Side-chain changes in a minibinder against an archaeal AsnC/Lrp domain

The binder covered a run of β-strands, along with neighboring helix and loop surface, on an archaeal protein containing the ligand-binding domain of the AsnC/Lrp transcription regulators. This 76-residue minibinder paired its own strand with those of the target and laid two helices alongside. All structures were computer models, and effects on binding were predicted from them rather than measured.

Target sequence: MYGEVLIIVGEARLSELTPFKKRAYLLVEVEPGREAEFIRRLEEMDKIVNTDFVHGEYDIVAVLEGDWREIDQTIIAVRKLPGLRKTVTLTVFDLPLKALE

Starting binder: SKLKTLTFVFAFDDDDYDGLREQVREAIREVVEEYFEELEEAVEEYAEEYGEESEIARLIVLAARSVIREFKRRRQ

Co-folded model of the target and the binder:
Amino acid sequence: MYGEVLIIVGEARLSELTPFKKRAYLLVEVEPGREAEFIRRLEEMDKIVNTDFVHGEYDIVAVLEGDWREIDQTIIAVRKLPGLRKTVTLTVFDLPLKALE
Amino acid sequence: SKLKTLTFVFAFDDDDYDGLREQVREAIREVVEEYFEELEEAVEEYAEEYGEESEIARLIVLAARSVIREFKRRRQ
């Protein structure tokens, strides 16, 4: 499942680049029947800005935003919640490069 | 002037830092030949700004550096 790495090459003007919060996505598998309970626990966490039910190998996706320390701490806290079966973290790593034009 | 960006999305299971490290190395290998000088500079700037913020950030920086170092050696 994780054999490919997503690499996106994009462009932006330097004047349009501003510091912004980092983002991660947490895919969660929960014990059957505890999904609604689990989402309520996620919604209490300050750095989780969105949650949704999903279909497939995982039950819930959570969107995390903050600095890296806050994201890391939030991931750790989620992993301690009762009912958790499995998580996968998708971390977004942006590197601005010098201008090419 | 315009500024090119590289965006990587890394996936790892529960505390699987070995898997994350190899994912980062694999990703950097795919771009290092084309963007070597820009990438080397960008990684060091990221490391100075964010490299000590978390274990994940530090791991990404170290893995990226390792590939960049390997490539630099081969270009000698």

Each mutant was built from and compared with the working design, meaning the best design so far. Target residues are labeled as such, and all others belong to the binder.

Honestly, the L6→G mutant looked like a large step backward in predicted binding. In the binder's strand, L6 had rested against target V9 and L97 and made a backbone hydrogen bond with target L95. With glycine, the binder could not be placed reliably, perhaps because glycine offers no side chain for packing and makes a strand more flexible.

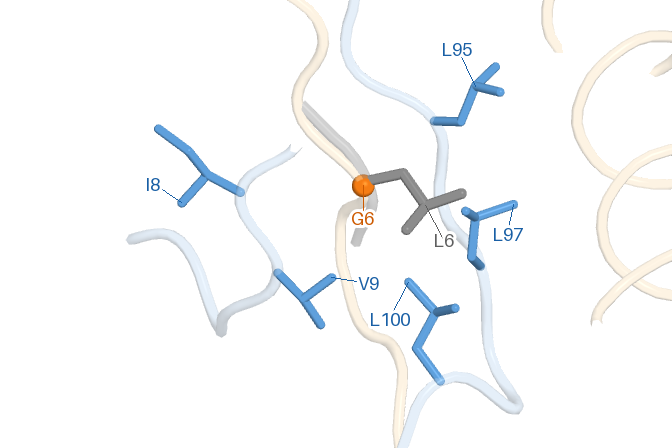
L6→G is shown near target V9, L95 and L97, with the old side chain in gray, the new residue in orange and target residues in blue. In every panel, a dashed line is a polar contact in that particular model; the discussion ignores those that don't recur across predictions.

The K4→R variant showed essentially unchanged predicted binding. Arginine preserved this strand position's contact with target V9 and its backbone bond to target L97, and added packing against that leucine. One long, positive side chain apparently served as well as another.

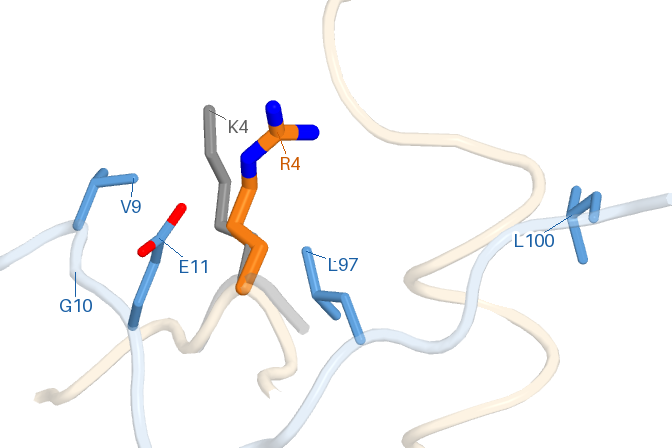
K4→R is shown with target V9, E11 and L97.

When E38→R was introduced, modelled binding stayed about the same. Both side chains reached from the first helix to target L97 and L100, suggesting that their carbon stems mattered more than their charge. Some aromatic packing disappeared elsewhere without evident cost.

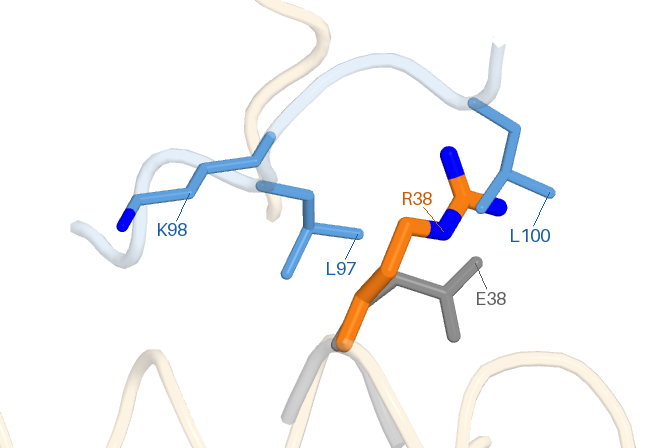
E38→R appears beside target L97, K98 and L100.

The predicted affinity conferred by F8→S trailed that of the working design. Serine maintained the strand's backbone bond to target F93 but lost the ring's packing against target I7 and F93, and nearby L6 lost its packing too. Backbone pairing alone seemed unable to make up for the missing hydrophobic cover.

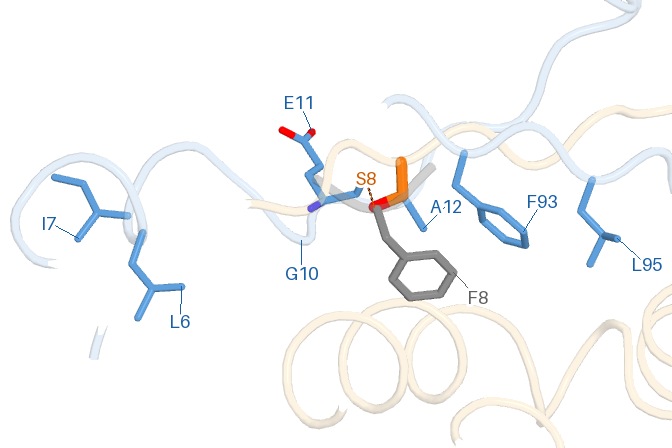
F8→S is shown among target I7, F93 and L95.

The S54→V mutant looked like a step backward in the predictions. From the loop between the helices, serine had touched target W68 and D72, whereas valine found no consistent partner and the binder shifted on the target. The branched, nonpolar side chain may have fitted this loop poorly.

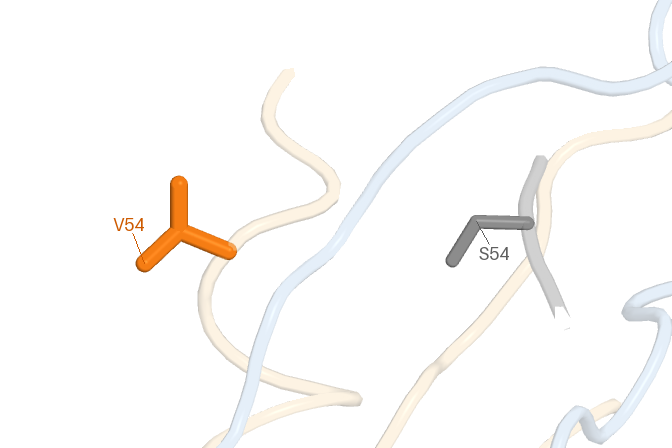
S54→V is shown with the old binder laid onto the new pose and no target residue near enough to draw.

The T7→Y variant showed reduced predicted binding. The strand still paired with target I8, but threonine's hydrogen bond to target D94 gave way to ring packing against target I8 and D94. A hydroxyl held close to the backbone probably suited that carboxylate better.

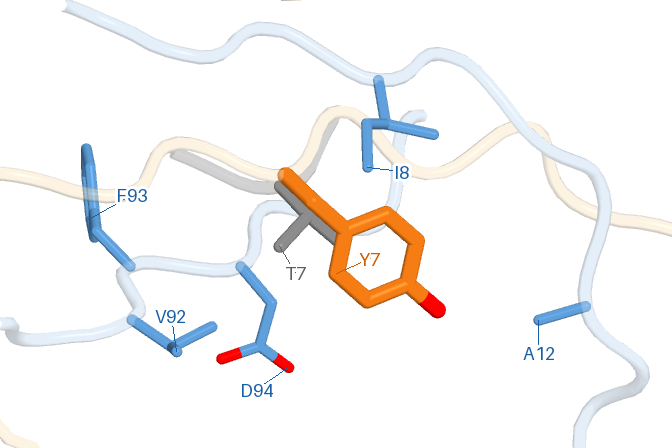
T7→Y appears with target I8, V92 and D94.

When E41→K was introduced, computed binding was left essentially unchanged. Glutamate in the first helix had only grazed target K98, and lysine only grazed target L100. So marginal a contact presumably gave the charge reversal little influence.

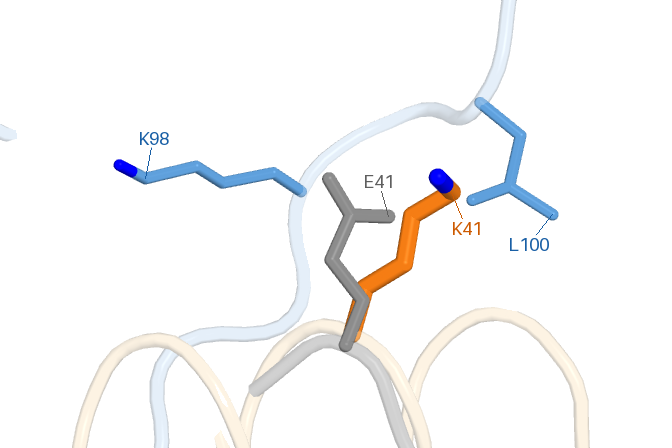
E41→K is shown near target K98 and L100.

The affinity expected from A42→L fell below that of the working design. Both residues met target L95 from the first helix, but contacts rearranged elsewhere: T5, F10 and Q23 lost packing, while K4 and E53 gained some. The extra bulk may have disturbed how the binder sat.

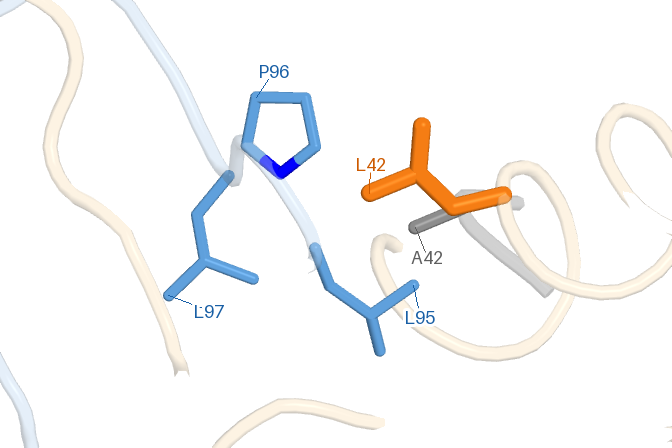
A42→L appears beside target L95, P96 and L97.

Honestly, the K2→Y mutant looked like a wash for predicted binding. Near the start of the strand, lysine had touched target E11, and tyrosine extended that contact to target A12 and R13. Covering more of this largely polar edge brought no evident benefit.

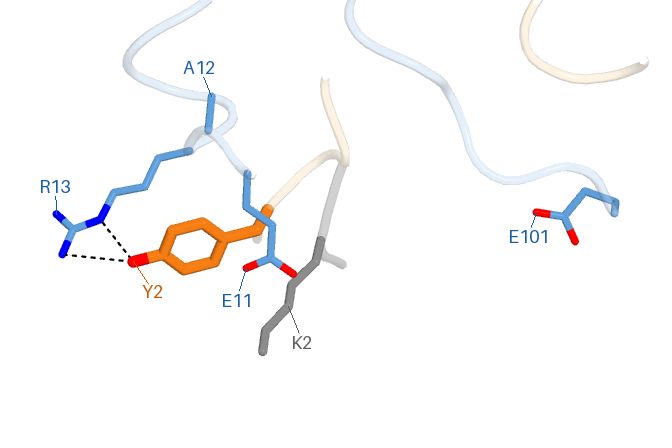
K2→Y is shown with target E11, A12 and R13.

The E30→D variant showed about the same modelled binding. Glutamate in the first helix had leaned on target I7, which the shorter aspartate scarcely reached. That contact apparently contributed little.

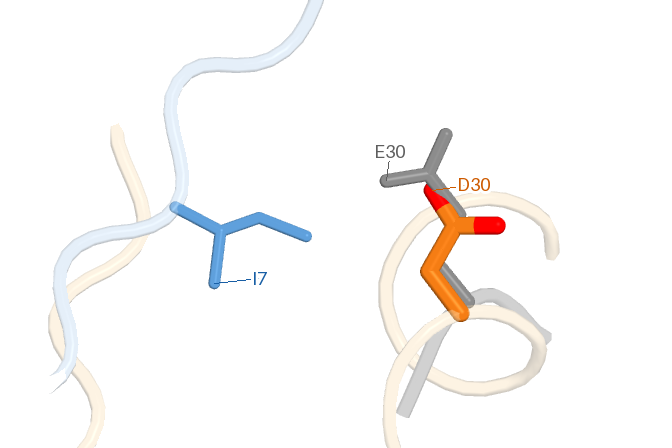
E30→D appears beside target I7.

When V61→L was introduced, predicted binding improved greatly. Valine in the second helix had made no lasting contact with the target, but the longer leucine reached target F93, already a partner of F8, F10 and I60. Filling out this hydrophobic cluster probably drove the gain, although the loop also adjusted, with E55 gaining a hydrogen bond to target D72 and E53 losing its bond to target W68. This mutant became the working design.

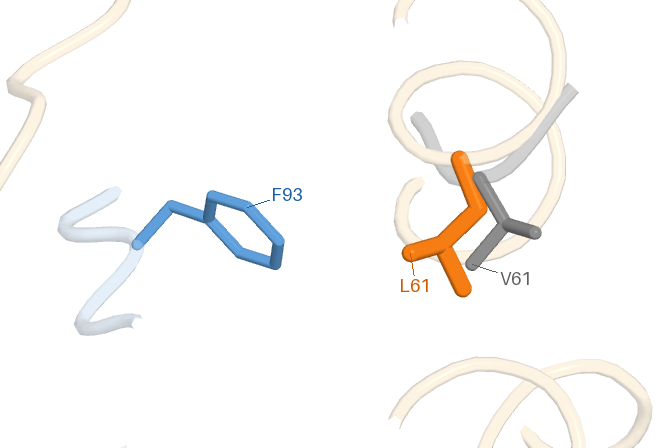
V61→L is shown with target F93.

The predicted affinity conferred by T5→R roughly equaled that of the new working design. Arginine retained backbone pairing with target G10 but gave up threonine's side-chain bond to it and the packing against target L17 and P96. New contacts elsewhere, including a hydrogen bond from Y50 to target K22, may have compensated.

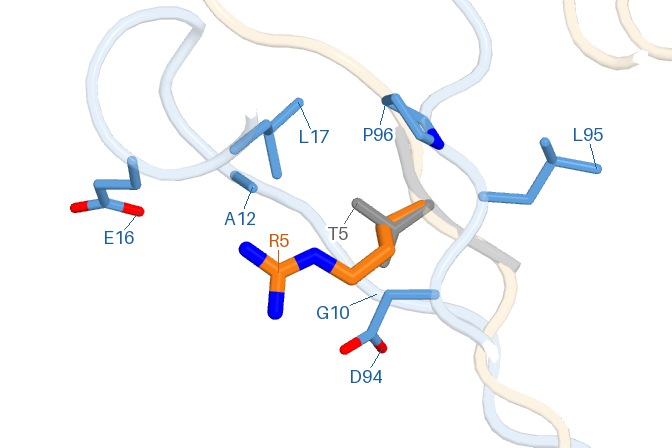
T5→R appears among target G10, L17 and P96.

The L6→F mutant looked like a major setback for predicted binding. Phenylalanine held the backbone bond to target L95 and the contact with target L97 but no longer met target V9. Since glycine had also fared badly, the site seemed to need leucine's size and shape as well as its hydrophobicity.

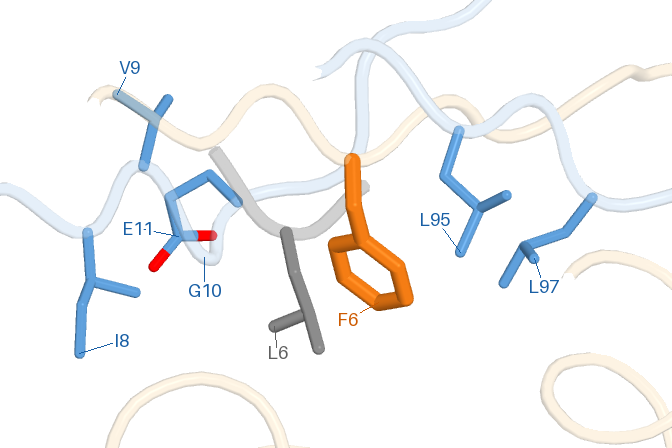
L6→F is shown with target V9, L95 and L97.

The A57→V variant showed improved predicted binding. Alanine in the second helix already touched target W68, and valine likely presented more nonpolar surface to the same ring. Neighboring I56 gained contact with target T89, while F10 and F12 lost some packing. The change joined V61→L in the working design.

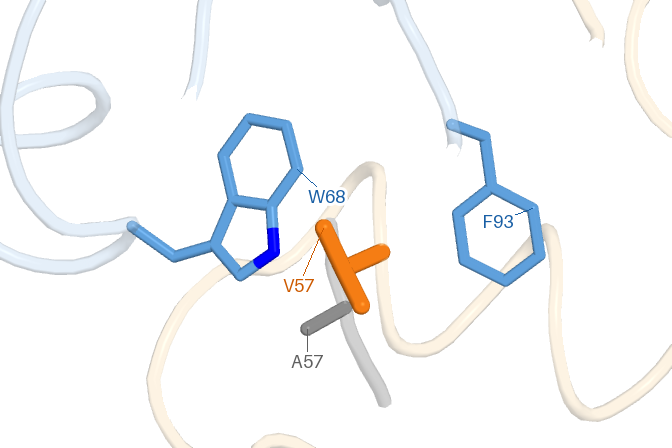
A57→V appears near target W68 and F93.

When L39→R was introduced, modelled binding weakened sharply. Leucine in the first helix had only brushed target L95 and L97, and arginine actually made fuller contact with the latter, so the contacts did not readily explain the loss. One possibility was the cost of placing a charge among nonpolar side chains.

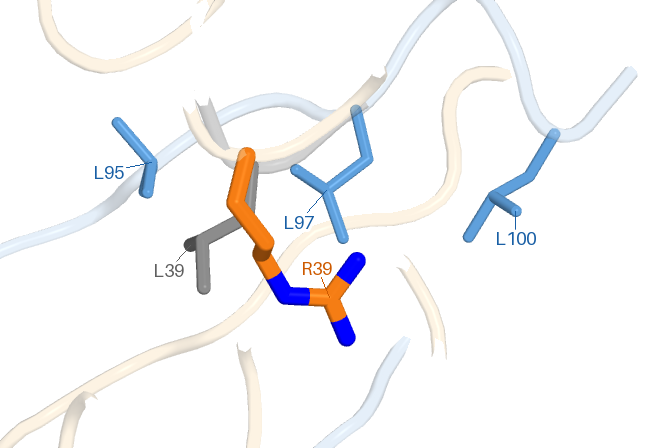
L39→R is shown with target L95, L97 and L100.

The computed affinity with E30→I about matched that of the working design. Isoleucine lay against target I7 just as glutamate had. Together with the aspartate result, this suggested a position fairly indifferent to length and charge.

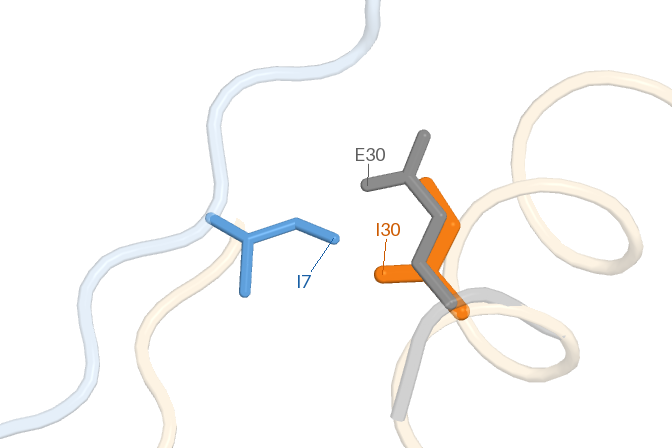
E30→I appears beside target I7.

Honestly, the T5→L mutant looked like a wash in the predictions. Leucine kept the backbone pairing with target G10 and widened the packing from target P96 to target L17, D94 and L95, but lacked threonine's side-chain hydrogen bond. As with arginine, the backbone seemed to matter more than the side chain.

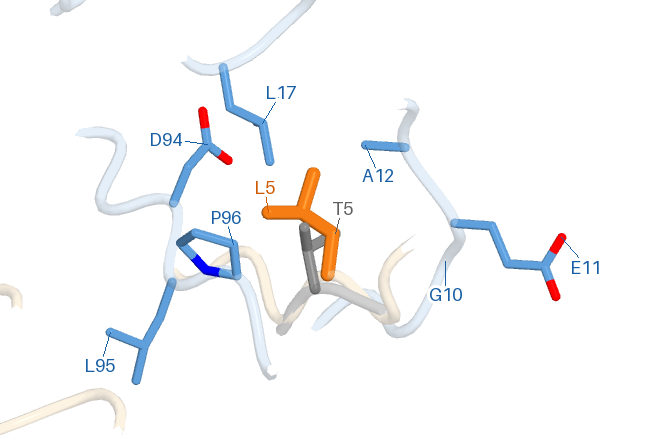
T5→L is shown among target G10, L17, D94, L95 and P96.

The S54→F variant showed greatly reduced predicted binding. Phenylalanine stayed against target W68 but traded target D72 for target R69, and elsewhere D14 lost its hydrogen bonds to target T87. Like valine, it pointed to a loop position better served by a small, polar residue.

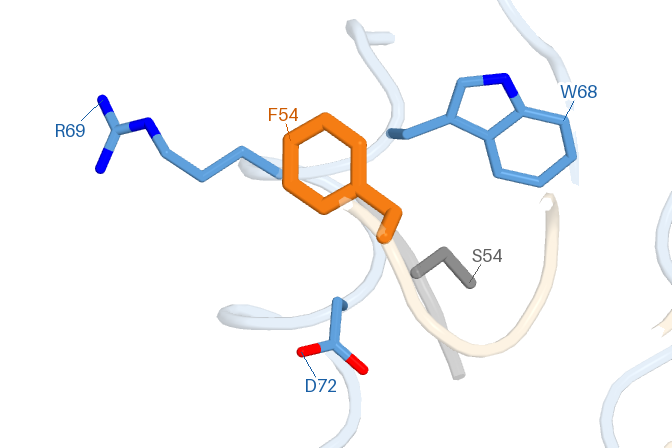
S54→F appears with target W68, R69 and D72.

The best design overall was V61→L + A57→V, which was predicted to bind far better than the starting binder.

Final binder: SKLKTLTFVFAFDDDDYDGLREQVREAIREVVEEYFEELEEAVEEYAEEYGEESEIVRLILLAARSVIREFKRRRQ

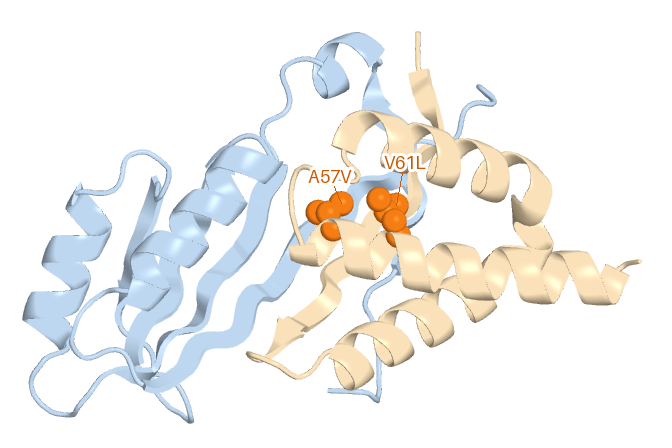
The final complex is shown with the target in pale blue, the binder in pale orange and the changed side chains, V57 and L61, as orange spheres.

Against this target, the predictions favored a paired strand supported by well-fitted side chains: leucine at binder position 6 against target V9 and L97, threonine at 7 bonding to target D94, and phenylalanine at 8 against target I7 and F93. In the second helix they favored modestly larger aliphatic residues near the target's aromatic rings, with valine at 57 against target W68 and leucine at 61. That leucine reached target F93 when introduced, although the contact was not a steady feature of the final model.

The predictions also favored keeping alanine at 42, serine at 54 and leucine at 39, while the changes tried at 2, 4, 5, 30, 38 and 41 made little difference. The changes to avoid were added bulk at 7, 42 or 54, a positive charge at 39, loss of the ring at 8, and either glycine or a bulky ring at 6.